Q: The target is S-protein homolog 13 (SPH13) from Arabidopsis thaliana, in this sequence: GRLELKNEISGVASVRKAKLAVRCWSNEDDLGWNMLKPKQSRIWKFTTMNMWPFQKTEFRCQFRSGFGTTNEDVVTVFSVKDGFRKQCGVGGDECFWVAKRDGFYLRRIVKDGGGDSRKKYVDVLKSKWVWKW

The starting binder is a nanobody: QVQLQESGGGLVQAGGSLRLSCAASGFTFDNYAMGWYRQAPGKEREFVASISYFGSTQYADSVKGRFTISRDNAKNTVYLQMNSLKPEDTAVYYCARLEFDSTLWTYDYWGQGTQVTVSS

The predicted pose of the binder on its target:
Amino acid sequence: GRLELKNEISGVASVRKAKLAVRCWSNEDDLGWNMLKPKQSRIWKFTTMNMWPFQKTEFRCQFRSGFGTTNEDVVTVFSVKDGFRKQCGVGGDECFWVAKRDGFYLRRIVKDGGGDSRKKYVDVLKSKWVWKW
Amino acid sequence: QVQLQESGGGLVQAGGSLRLSCAASGFTFDNYAMGWYRQAPGKEREFVASISYFGSTQYADSVKGRFTISRDNAKNTVYLQMNSLKPEDTAVYYCARLEFDSTLWTYDYWGQGTQVTVSS
Repeated sequence: GRLELKNEISGVASVRKAKLAVRCWSNEDDLGWNMLKPKQSRIWKFTTMNMWPFQKTEFRCQFRSGFGTTNEDVVTVFSVKDGFRKQCGVGGDECFWVAKRDGFYLRRIVKDGGGDSRKKYVDVLKSKWVWKW
Repeated sequence: QVQLQESGGGLVQAGGSLRLSCAASGFTFDNYAMGWYRQAPGKEREFVASISYFGSTQYADSVKGRFTISRDNAKNTVYLQMNSLKPEDTAVYYCARLEFDSTLWTYDYWGQGTQVTVSS
């Protein structure tokens, strides 16, 4: 499986405003607050083997941007639950999240072009930034 | 070198209105969110209102519907329009610059304050 969080905030006067602060944790690890610069990603690669240990695997994050926070303070960005994995698009094994100037998006893979072709994506708005802090 | 100068305070009767101004200098005003805070005698400083780079606003529950924060980037000025004033609004009002640094929004510069007194 693969989880990617990408900062695509752009179209702002200052690079400082385009930063994304993110704090992510799982049941086992708390990674603390980290800054993502424009165009920077944080990527997790993992196996979906072993039903028992992975049945508890869940990644949750908090986000803060120069435009505010997500509407929900804590966002689940990956879960081994079948209902969640299917939301990430084709295959359900890759989840890709993108922060943009206007909000936080789930990037769904809607076409897998036979391996080596460019994948087709649809960005689904999950939360506009809310000016609160 | 950063300066924030509040003005527009004074004595006003309950139900009245005042408009506070905060003139900013020594920095690129458009790059910063701005806020208003107040402090009554013997109390902690409390949040009143904030405005983002792009004009999005947030208000304390106690002032929603009565106060309006705004900004004029051409004049490097943030405003607080205060309507339907109550005696409990009596305080020193401070303008503050908000900074997004590391992982949090913080206040890195404050003005000297302007007194607002609301009589019954």

A: Every structure and effect here is computed rather than measured, with designs compared by their predicted interfaces.

Q: What does N31Y, in the binder's CDR1, do?

A: Computed binding goes down. N31, numbered sequentially along its chain like every residue here, rests against the target's K17, whereas the tyrosine mutant cannot be placed reliably on the target. A bulky ring may fit poorly where the small amide sits. The starting design remains the incumbent.

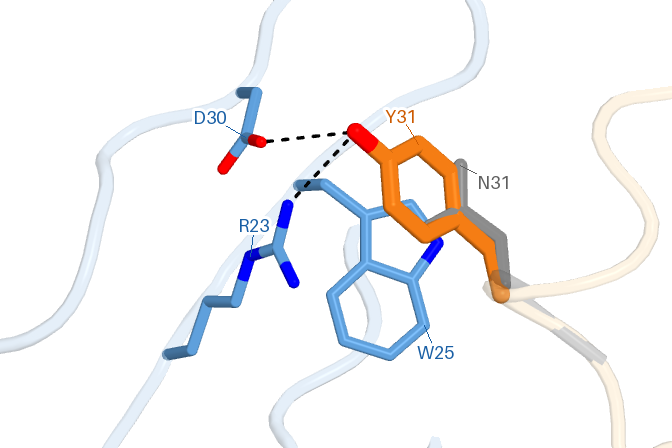
N31Y, with the previous binder overlaid on the mutant's pose, shows the old side chain in gray, the new one in orange and target residues R23, W25 and D30 in blue. Here and below, any dashes link polar atoms that lie close in one sampled model; the text counts only contacts that most of the models share.

Q: And Y32W, one position along?

A: The calculation rates it about the same, so the incumbent stays. The binder's Y32 lies against the target's R16. Aromatic rings often stack on arginine's flat guanidinium group, and tryptophan might do that too, but the mutant's pose is too uncertain to tell.

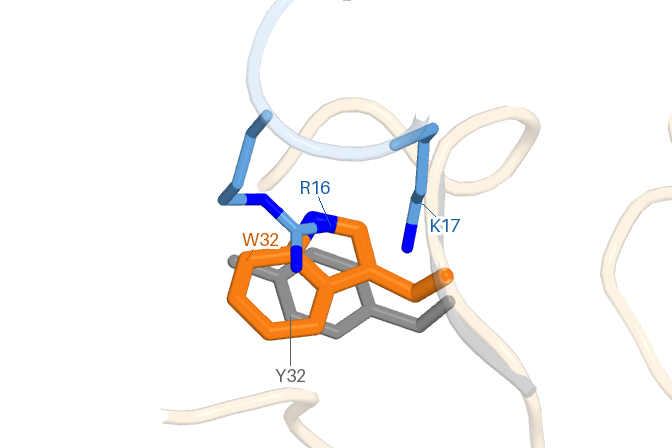
Y32W is shown with the target's R16 and K17.

Q: How does N31D fare?

A: It is slightly favored by the calculation. Aspartate keeps asparagine's contact with the target's K17, adds a salt bridge to it, and makes a backbone hydrogen bond to the neighboring R16. Elsewhere, the binder's F100 gains contact with the target's G66. A negative charge with almost no change in shape plausibly suits this basic helical patch. This mutant becomes the incumbent.

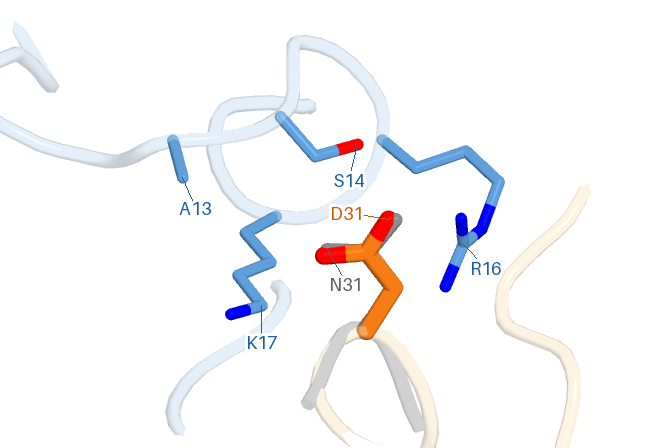
N31D appears alongside target residues A13, S14, R16 and K17.

Q: What about D31W/T57F, which pairs mutations in CDR1 and CDR2?

A: Computed binding drops sharply, and the incumbent is kept. Tryptophan removes the charge that pairs with the target's K17, while phenylalanine replaces a threonine that only grazes the target's W131. No dependable pose emerges, and this mutant alone cannot divide the blame between its mutations.

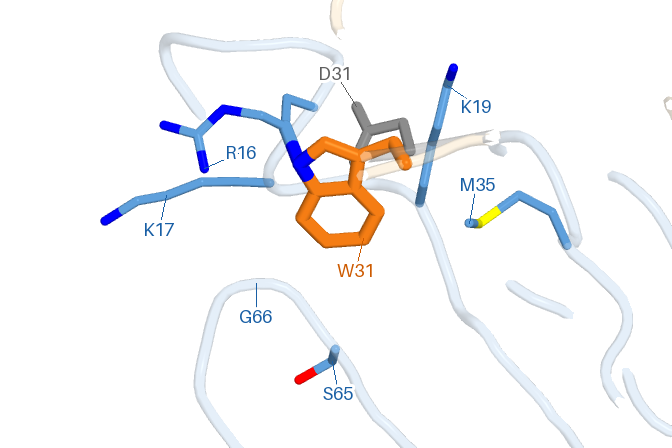
D31W is drawn with target residues R16, K17, K19, M35, S65 and G66, with the previous binder overlaid on the mutant's pose.

Q: What happens with Y53E in CDR2?

A: The calculation strongly disfavors it. The binder's Y53 sits against the target's K17 and G66, and with glutamate there the prediction settles on no clear arrangement. An acid near a lysine might seem attractive, but this position appears to need the ring's broad surface more than a charge. The incumbent is unchanged.

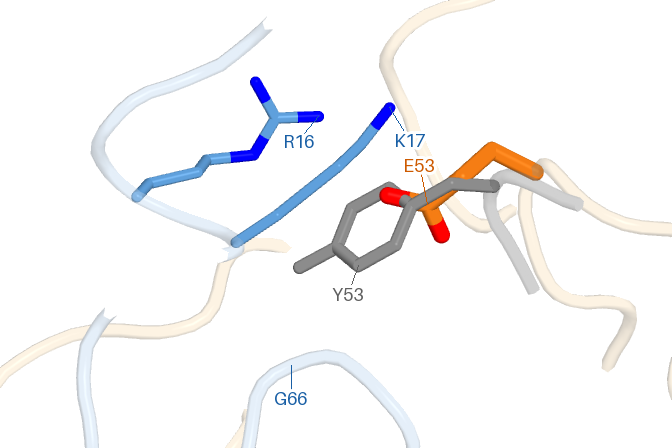
Y53E is seen with the target's R16, K17 and G66.

Q: And Y53W/Q58Y, both in CDR2?

A: Computed binding goes up. The binder's W53 still touches the target's K17, now reaches V12 and F67, and hydrogen bonds to the backbone of G66. At binder position 58, glutamine touches the target's K132 and hydrogen bonds to the backbone of W133; tyrosine gives up that bond but lies against both residues. In CDR3, W105 and Y107 gain hydrogen bonds to the target's backbone at S65 and W133, respectively.

The larger rings probably bury more nonpolar surface, though neither mutation can be credited separately. Both join N31D in the new incumbent.

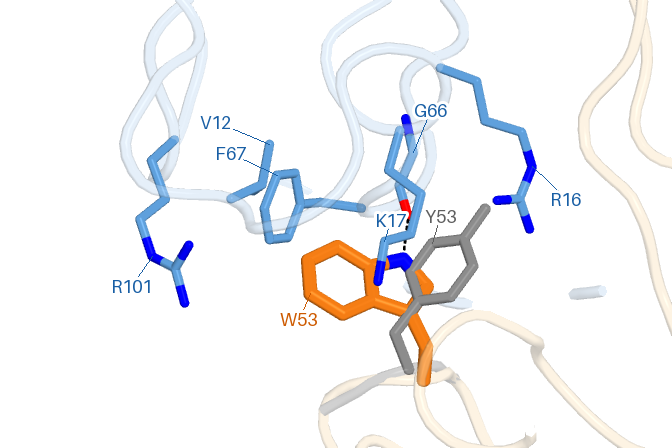
Y53W is shown among target residues V12, R16, K17, G66, F67 and R101.

Q: In CDR3, what is the effect of W105N?

A: There is a large fall in computed binding. The binder's W105 spans the target's G66, W131 and W133 and hydrogen bonds to the backbone of S65, so it engages separate loop segments at once. Asparagine can form hydrogen bonds but is probably too small to bridge that surface. The mutant has no trustworthy pose, and the incumbent keeps W105.

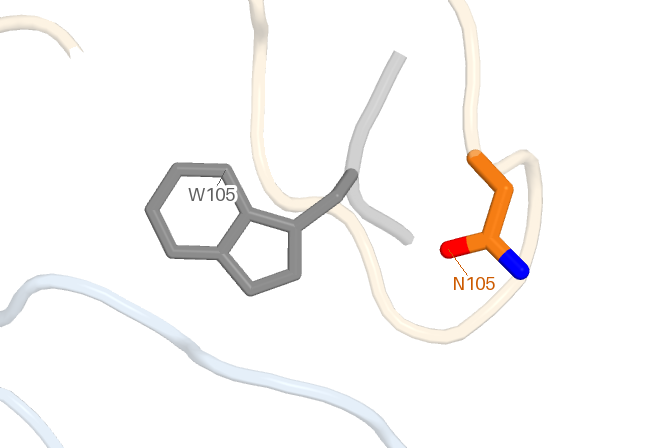
W105N is shown with the previous binder superimposed on the mutant's pose.

Q: Back in CDR1, how does Y32G compare?

A: It is heavily disfavored by the calculation, so Y32 stays. Glycine removes the ring that meets the target's R16 and can make a loop more flexible, and the binder's placement becomes uncertain. Since tryptophan makes little difference here, a reasonable inference is that the position needs a substantial side chain, perhaps an aromatic one.

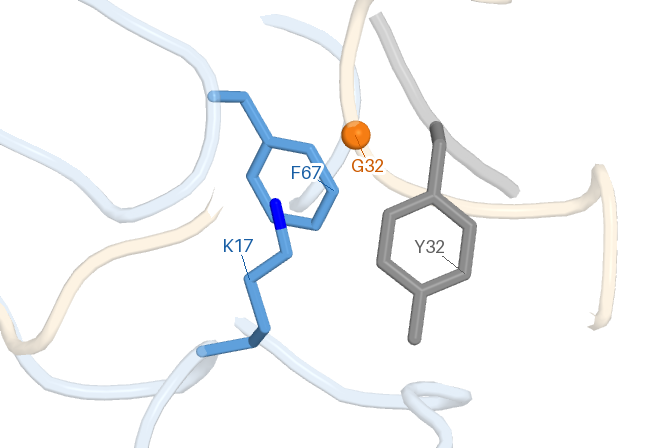
Y32G appears with the target's K17 and F67, with the previous binder laid over the mutant's pose.

Q: What does D31W do by itself?

A: Computed binding goes far down, and the incumbent holds. The aspartate's salt bridge to the target's K17 is no longer possible, and no reliable pose shows what becomes of its backbone hydrogen bond to R16. In this background, then, D31W is damaging without T57F. Together with N31Y, it suggests that large rings suit binder position 31 poorly.

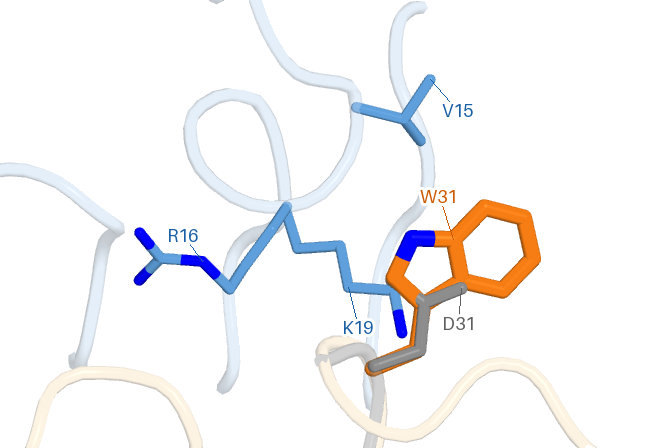
D31W is drawn with target residues V15, R16 and K19, with the previous binder superimposed on the mutant's pose.

Q: And A33K, also in the binder's CDR1?

A: The calculation disfavors it by a wide margin. Alanine's methyl group sits against the target's W131, where a long, charged lysine may have no room. That remains an inference, because the mutant cannot be positioned with confidence. The incumbent retains alanine.

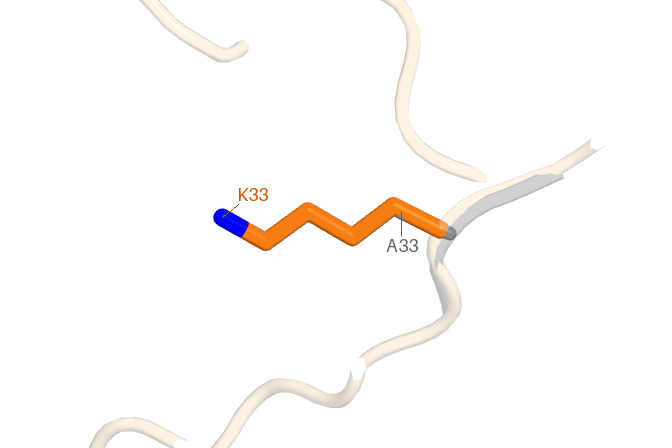
A33K is shown with the previous binder overlaid on the mutant's pose.

Q: What about L104E in CDR3?

A: This one is favored by the calculation and becomes the incumbent. Leucine and glutamate both only brush the target's R64, so the direct contacts do not explain the gain. The visible change is next door, where the binder's T103 gains contact with the target's A21, N34 and M35. Glutamate may help the loop settle, or offer a more suitable charge near the arginine.

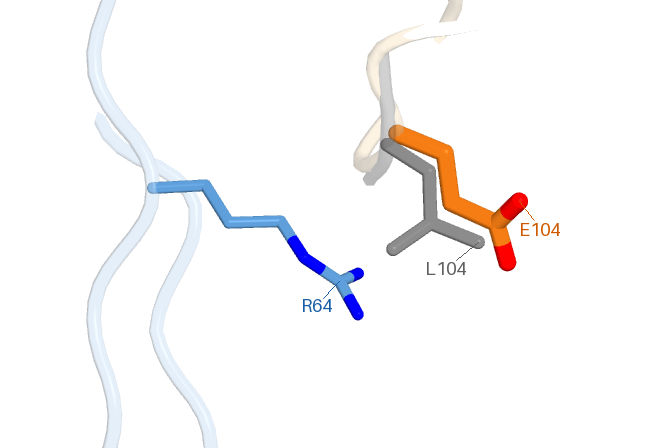
L104E is pictured with the target's R64.

Q: How does T103R, in the same loop, turn out?

A: Computed binding goes down. Threonine touches the target's A21, W33, N34 and M35, and of these arginine keeps only W33, though the backbone hydrogen bond to the target's R64 survives. The binder's Y58 and L98 also lose contact with the target's W131, and its F100 with the target's A21.

The binder does gain a hydrogen bond from Y32 to the target's R16 and a salt bridge from E104 to the target's R64, but these apparently do not make up for the looser packing. The incumbent stands.

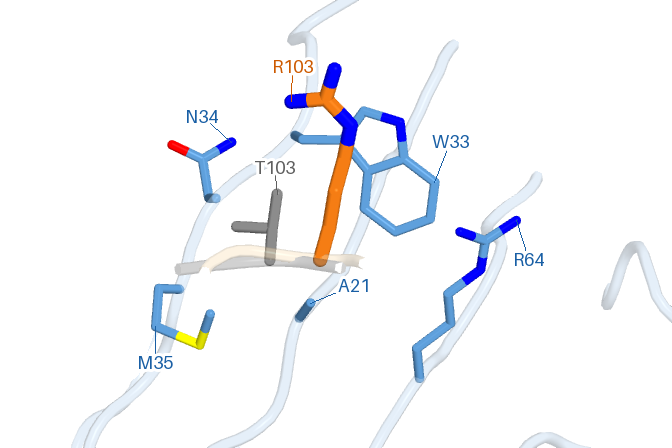
T103R is shown with target residues A21, W33, N34, M35 and R64.

Q: And the CDR3 pair E99Y/T103Y?

A: The pair is disfavored by the calculation and is not carried forward. The binder's Y99 still touches the target's R16 but lacks glutamate's salt bridge, while Y103 keeps the same partners as threonine. The binder's L98 loses the target's W131, and its F100 loses the target's A21 and G66. In return, binder D30 gains a backbone hydrogen bond to target K17, binder F54 meets target R101, and binder E104 forms a salt bridge with target R64.

The lost charge pair at position 99 is a plausible cause, but extra bulk at 103 could also shift the loop, and the effects cannot be separated.

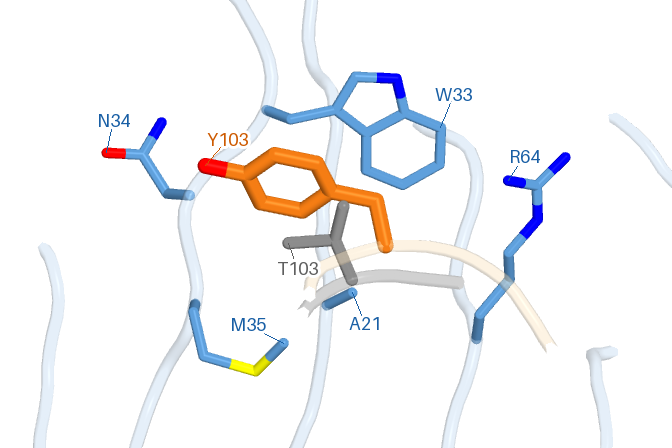
T103Y appears with the target's A21, W33, N34, M35 and R64.

Q: What does F54R/Y58W do in CDR2?

A: It sends computed binding steeply down, leaving the incumbent in place. The binder's F54 rests on the target's F67, and its Y58 lies along the target's W131, K132 and W133. Arginine may spoil the aromatic pairing, or tryptophan may be too large at 58. With simultaneous mutations and no credible pose, either or both could be responsible.

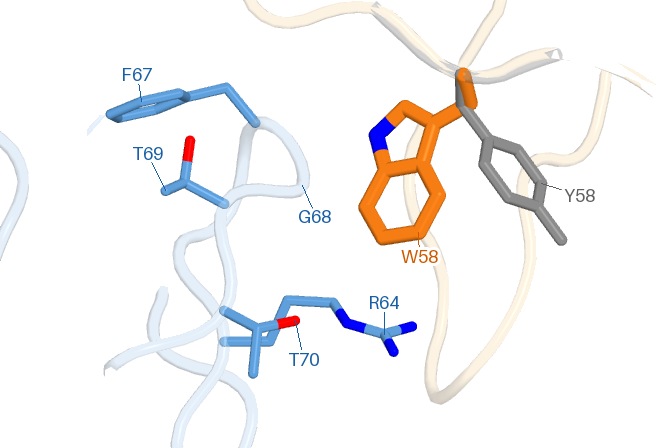
Y58W is drawn with target residues R64, F67, G68, T69 and T70, with the previous binder laid over the mutant's pose.

Q: Which design ranks highest overall?

A: It is N31D/Y53W/Q58Y/L104E. Its computed binding is far above that of the starting design, and its interface is predicted with moderate confidence.

Its sequence is: QVQLQESGGGLVQAGGSLRLSCAASGFTFDDYAMGWYRQAPGKEREFVASISWFGSTYYADSVKGRFTISRDNAKNTVYLQMNSLKPEDTAVYYCARLEFDSTEWTYDYWGQGTQVTVSS

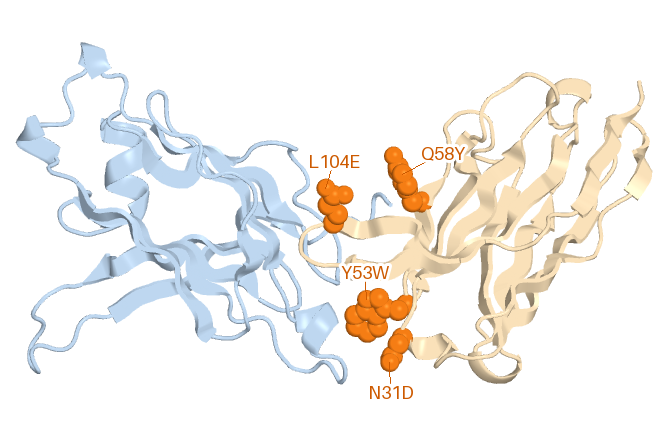
The whole final complex has the target in pale blue and the binder in pale orange, with side chains that differ from the start as orange spheres.

Q: What does this target want from a binder?

A: The predictions favor aromatic side chains against the target's loops at S65 to F67 and W131 to W133. On the binder, that means tryptophan at 105 and the combination of tryptophan at 53 with tyrosine at 58, with F54 and F100 also making contact. Binder position 33 appears to need a small residue against the target's W131.

Around the target's R16 and K17, they favor a binder with an aromatic ring at 32, glutamate retained at 99 and, slightly, aspartate at 31. That aspartate's salt bridge is tentative, since the final model shows only a backbone hydrogen bond to the target's K17. Near the target's R64 and W33 to M35, they favor threonine at binder position 103 with glutamate at 104.

They argue against large rings at binder position 31, glycine at 32, lysine at 33, glutamate at 53, arginine at 103 and asparagine at 105, and against the pairs E99Y/T103Y and F54R/Y58W. Although this face of the target is rich in basic residues, added negative charge seems to help computed binding only where close packing is preserved.